# Reshaping a minibinder against a Biomphalaria CS domain-containing protein

We start with a 64-residue minibinder that lays one strand along an edge strand of its target, a CS domain-containing protein from Biomphalaria. Every structure and outcome here is a computational prediction, and none comes from an assay.

The target: MSDTIEPVYALSEPKNKLGYVKIKVHLKGLEVSSIENAFSKAKAKNADVKITFGDSNFDLTVSPHLEDKKMNGVHYSLVIVKLPYEIDPNKSHFQVKNDWVRVFLKKKDVSISWEYEIRTGQIASTG

The starting design: DEEREARELLNLLRIFRRMGEKYIVFKIRRRRNEEKAEEILKRNGFEYSLDKDGRLYARLREKR

On the binder's first strand, Y23 and V25 make backbone hydrogen bonds with target L11 and Y9. On one side of that pairing, the binder's first helix covers target V8, A10 and W100. On the other, its third strand brings R55, Y57 and R59 toward the target's C-terminal helix and tail. Each trial mutates the working design, the best so far, and is compared with it.

## Trial 1: F16L + M19Q

F16L + M19Q gives a better predicted binder. Both positions lie on the first helix. F16 spreads over target V8, Y9, A10 and W100, whereas leucine keeps only W100, which binder L12 now reaches too. M19 rests against target K24 and W100, while glutamine hydrogen-bonds to K24. An amide plausibly suits that lysine, though either mutation could be responsible. Both are carried forward.

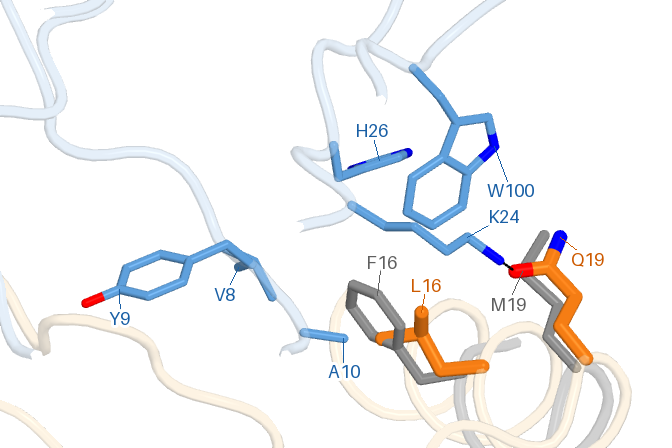
F16L + M19Q beside target V8, Y9, A10, K24, H26 and W100, with old side chains gray, new ones orange and target residues blue. Dashes in these pictures mark polar contacts in a single prediction; the text goes by what most predictions agree on, which may be fewer bonds.

## Trial 2: E8D

With E8D, predicted binding is about the same. On the first helix, E8 forms a salt bridge with target K28, which the shorter aspartate only grazes. That bridge seems to contribute little, and we keep E8.

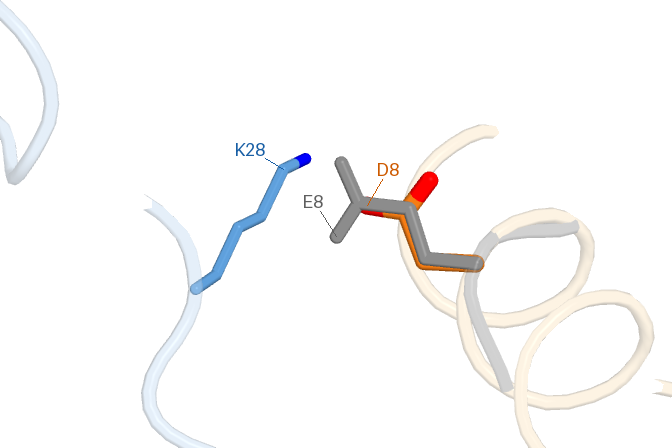
E8D beside target K28.

## Trial 3: L16I

L16I is predicted to bind worse. Both side chains touch target W100, and elsewhere binder K27 loses target E6. The contacts explain little, but isoleucine branches close to the backbone and may fit the helix less comfortably. L16 stays.

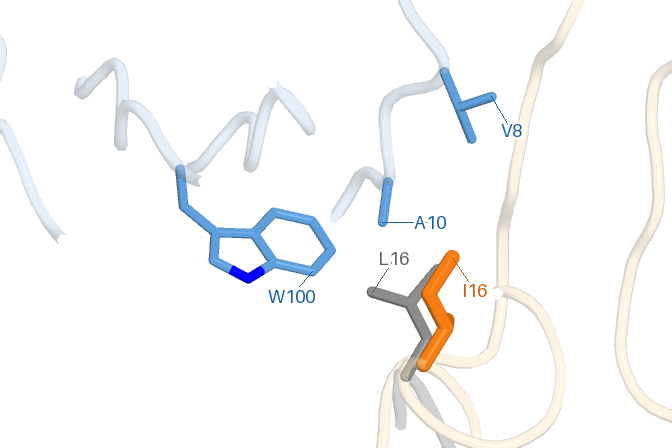
L16I with target V8, A10 and W100.

## Trial 4: L12V + R55A + R59K

This trio makes a poorer predicted binder. On the helix, valine keeps target V8 and H26 but falls short of W100. On the third strand, alanine gives up R55's salt bridge to target E6 and its hydrogen bond to the S125 backbone, and lysine loses R59's contact with target R119. Any of these losses could matter, and we take none of the mutations.

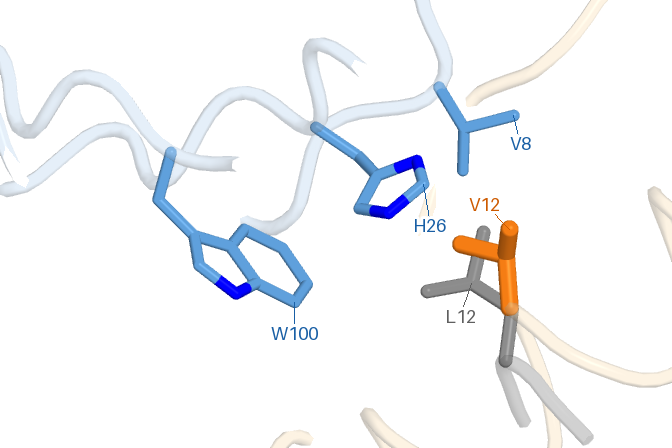
L12V with target V8, H26 and W100.

## Trial 5: V25L

Predicted binding is worse with V25L. Leucine keeps the backbone bond to target Y9 and adds contact with L11, but binder R55 lets go of target S125. Perhaps the longer side chain disturbs its neighbours, and valine is generally better suited to a strand. V25 remains.

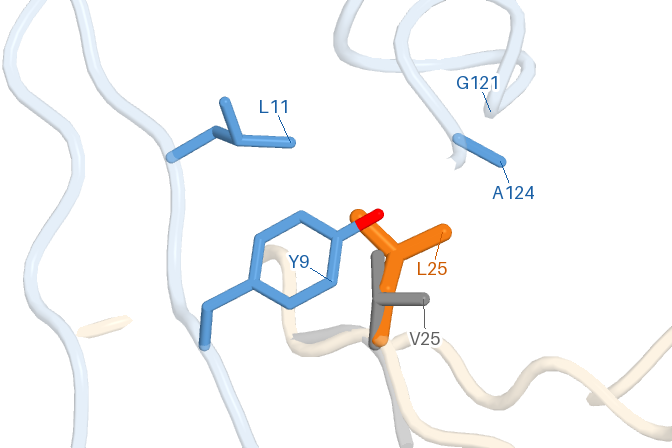
V25L among target Y9, L11, G121 and A124.

## Trial 6: Q19Y + R55W + Y57L

Together these are predicted to bind far worse. The original residues hydrogen-bond to target K24 (Q19), pair with E6 (R55) and lie against G121 and A124 (Y57). The variant has no reliable placement, so we cannot read its contacts. Trading polar partners for bulky rings may contribute. The working design stands.

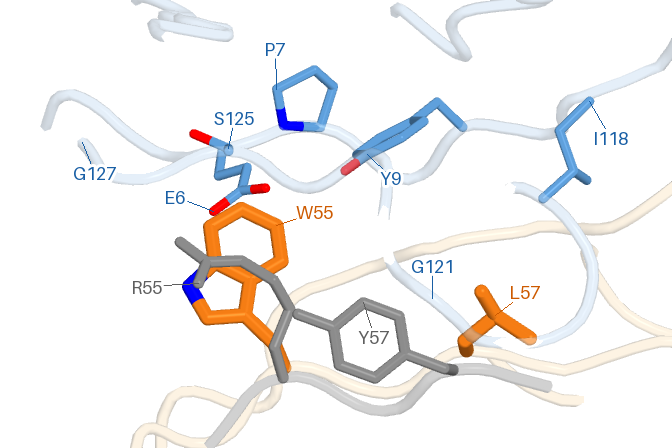
R55W and Y57L, laid onto the earlier design's pose, near target E6, P7, Y9, I118, G121, S125 and G127.

## Trial 7: E8H + R55Q

Here we get a poorer predicted binder. Histidine touches target K28 without E8's salt bridge, and glutamine hydrogen-bonds to target S125 but cannot replace R55's charge pairing with E6. Since weakening the K28 bridge costs little in trial 2, R55Q is the likelier cause. Neither is kept.

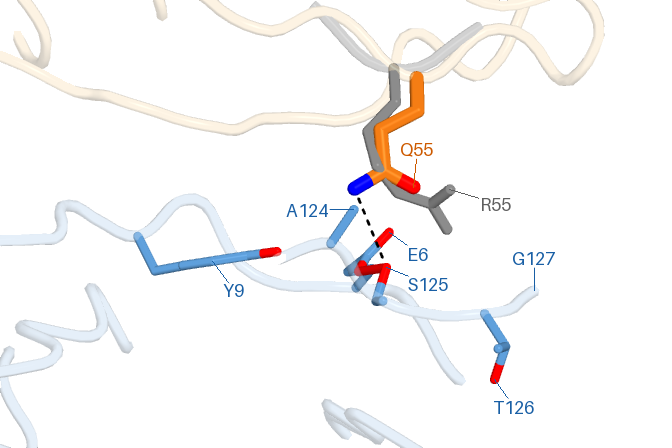
R55Q with target E6, Y9, A124, S125, T126 and G127.

## Trial 8: L16F + K27S

L16F + K27S is predicted to bind worse. Phenylalanine regains target V8, Y9 and A10, but binder L12 loses W100 and binder E21 loses its salt bridge to target K24. On the first strand, serine still touches target E6, though without lysine's complementary charge. The ring may crowd its neighbours, or the charge may be missed. We retain L16 and K27.

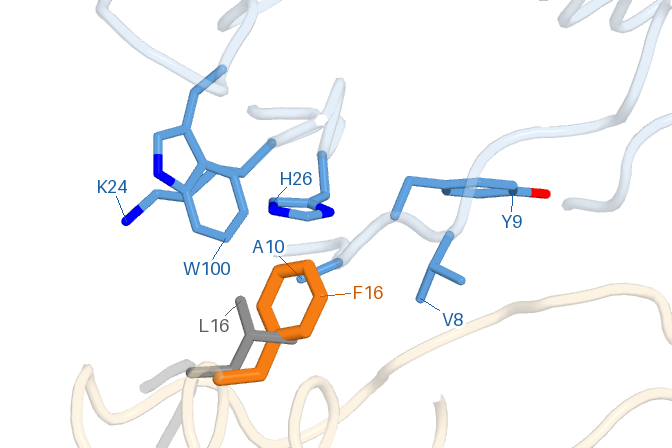
L16F among target V8, Y9, A10, K24, H26 and W100.

## Trial 9: E8K + E21K + Y23R

The result is a far poorer predicted binder. Originally, E8 pairs with target K28, the loop residue E21 pairs with target K22 and K24, and Y23 lies against target I118 and R119. No trustworthy pose emerges for the variant. Each mutation puts positive charge where the target is already positive, so repulsion is a reasonable guess. All are discarded.

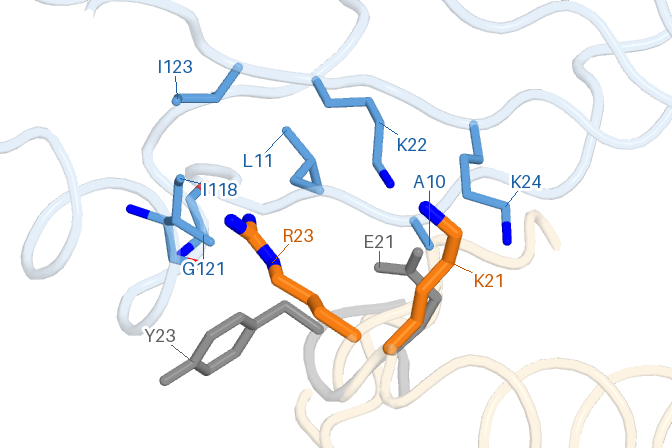
Y23R and E21K, laid onto the earlier design's pose, near target A10, L11, K22, K24, I118, G121 and I123.

## Trial 10: L16M

L16M leaves predicted binding essentially unchanged. Methionine keeps target W100 and also reaches V8 and A10, while binder E21 loses its packing against target K24. A flexible hydrophobic chain seems acceptable here, but the extra reach brings no gain, so leucine stays.

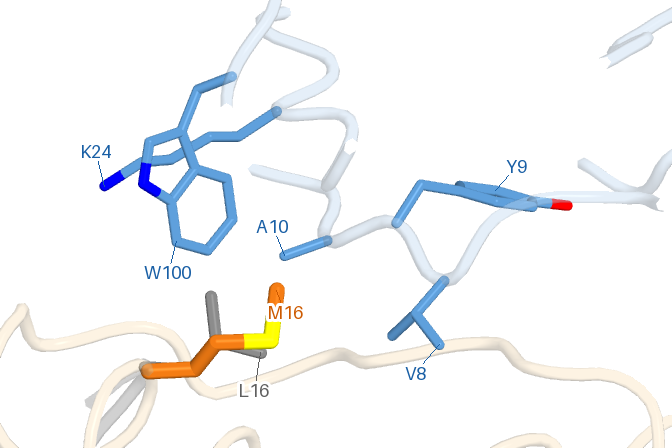
L16M with target V8, Y9, A10, K24 and W100.

## Trial 11: K27H

K27H yields a poorer predicted binder. Lysine lies against target E6, which histidine hardly reaches. Binder Y57 gains contacts with target I118 and R119, apparently without compensating. A long, positive side chain may be preferable beside that glutamate, and we keep K27.

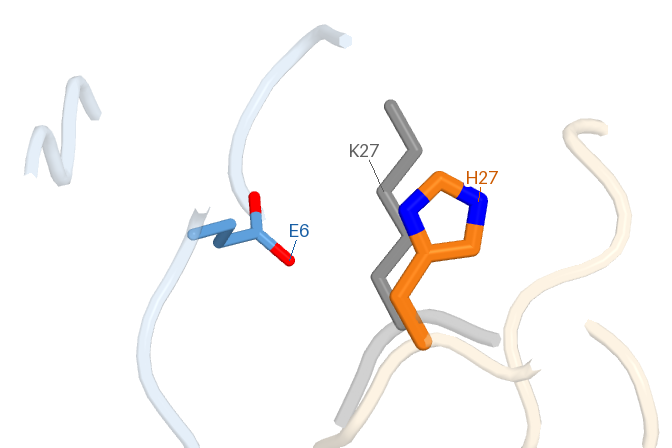
K27H beside target E6.

## Trial 12: I24F + Y57Q

This pair is predicted to bind far worse. On the first strand, I24 only brushes target V8, Y9 and A10, while phenylalanine settles against A10. Glutamine at 57 hydrogen-bonds to the target G121 backbone but loses A124. Binder K27 and R29 also release target E6 and I5, suggesting that the strand shifts. We cannot separate the mutations, and drop both.

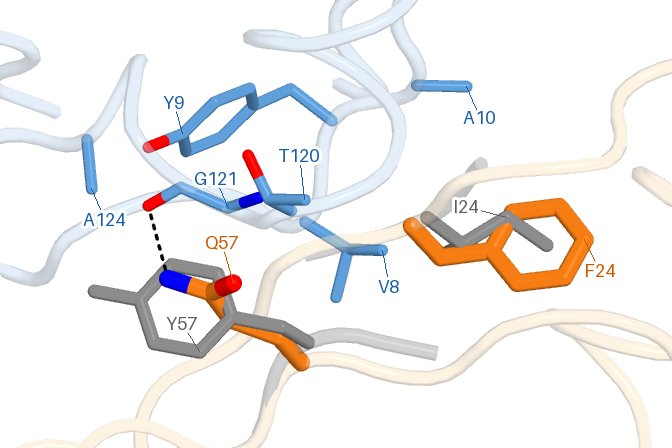
Y57Q and I24F with target V8, Y9, A10, T120, G121 and A124.

## Trial 13: E21W + V25S + R59L

Predicted binding becomes far worse with this set. It replaces E21, which pairs with target K22 and K24; V25, which sits against target Y9; and R59, which touches target R119 despite their like charges. The variant's position is too uncertain to interpret, though losing both salt bridges and hydrophobic packing could explain the outcome. Nothing is carried forward.

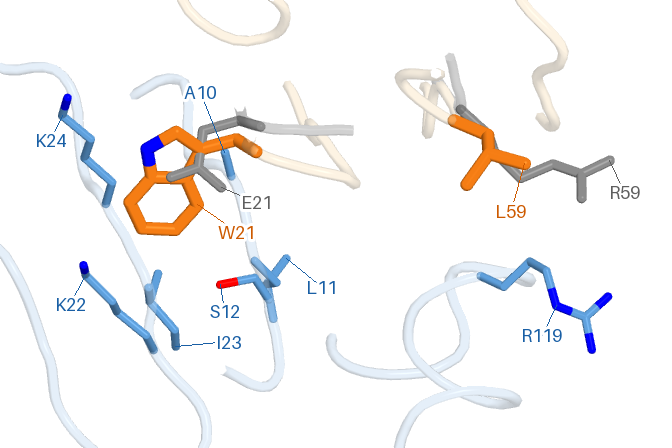
E21W and R59L near target A10, L11, S12, K22, I23, K24 and R119.

## Trial 14: Y57H

Y57H is predicted to bind better. Tyrosine covers target G121 and A124, while histidine touches only G121, and neighbouring binder R55 gains packing against target E6. The smaller ring may fit more easily against the target's tail, though the contacts offer no firm explanation. H57 joins the working design.

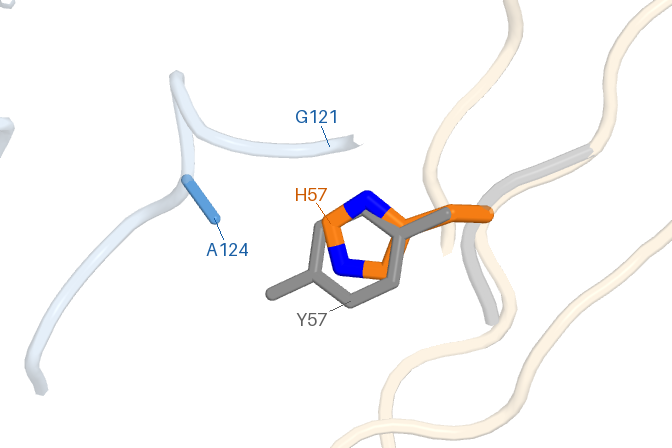
Y57H with target G121 and A124.

## Trial 15: E8D + E21V

These two give a far poorer predicted binder. Aspartate keeps the salt bridge to target K28 this time. Valine still touches target A10 but forfeits E21's salt bridges to target K22 and K24. Because E8D alone is neutral on the earlier working design, losing the charge at 21 is the probable cause. Both glutamates stay.

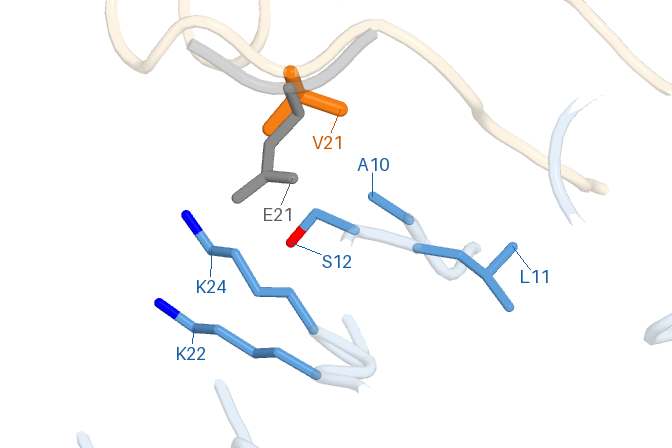
E21V with target A10, L11, S12, K22 and K24.

## Trial 16: Y23W

With Y23W, the design is predicted to bind far worse. Tryptophan preserves the backbone bond to target L11 and the packing on I118 and R119, but loses tyrosine's hydrogen bond to target E115. That bond is not present in every model with Y23, so the larger ring's fit may matter too. We keep tyrosine.

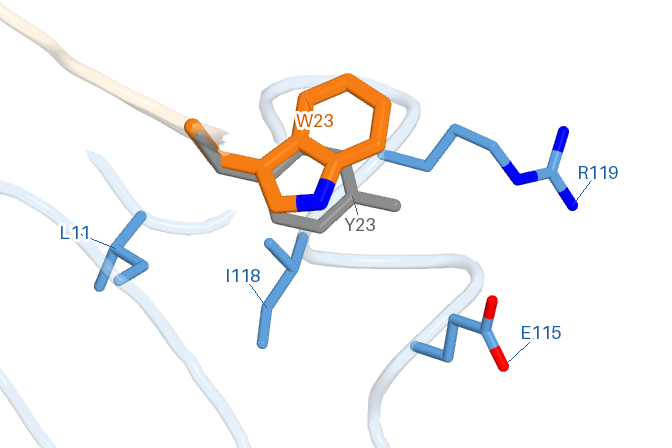
Y23W among target L11, E115, I118 and R119.

## Trial 17: E34I + K36M + D53H

This combination is a better predicted binder. Positions 34 and 36, on the second helix, make no lasting target contact before or after. In a binder loop, D53 merely skims target S125, whereas histidine hydrogen-bonds to the T126 backbone and rests against T126 and G127. Binder K27 and R55 also gain hydrogen bonds to the G127 backbone. Removing an acid near the target's terminal carboxylate could help, but D53H is not tested alone. All three are carried forward.

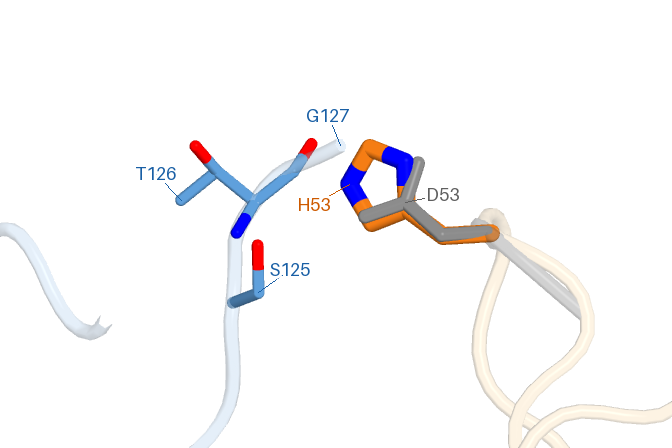
D53H with target S125, T126 and G127.

## The resulting design

The best design overall carries F16L + M19Q + E34I + K36M + D53H + Y57H. It is predicted to bind far better than the start, and its interface is modelled with confidence.

Its sequence: DEEREARELLNLLRILRRQGEKYIVFKIRRRRNIEMAEEILKRNGFEYSLDKHGRLHARLREKR

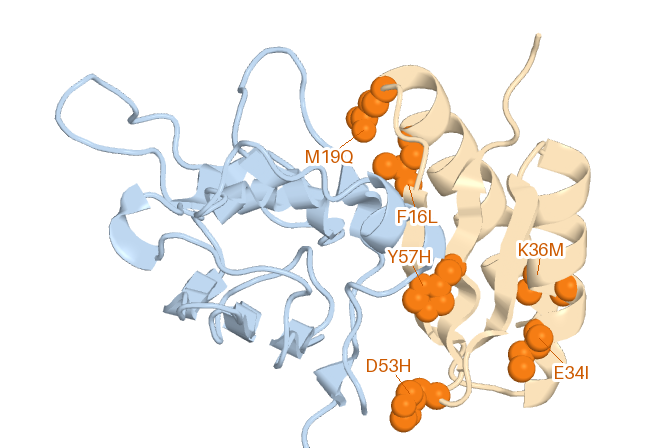
The whole final complex, with the target pale blue, the binder pale orange and side chains that differ from the start as orange spheres.

## What this target wants

The predictions favor a binder strand paired with target Y9 and L11, with compact valine at binder position 25 and tyrosine at 23 against target I118 and R119. Enlarging either, to leucine and tryptophan respectively, weakens predicted binding.

Over target V8 and W100, they favor leucines at binder positions 12 and 16. Methionine serves about equally at 16, while isoleucine does not. For the target's lysines, they favor an acid at binder position 21, facing K22 and K24, with glutamine at 19 alongside. The salt bridge from binder E8 to target K28 appears less important.

Around target E6 and the tail, the predictions favor long, positive side chains at binder positions 27 and 55, histidine at 57 against target G121 and, less certainly, histidine at 53. The evidence for positions 12, 19, 21, 53 and 55 comes only from combined mutations.

They disfavor removing the acid at 21, placing positive charge opposite the target's lysines, and adding bulk simply to touch more surface. In these models, fit and complementary charge appear to matter more than reach.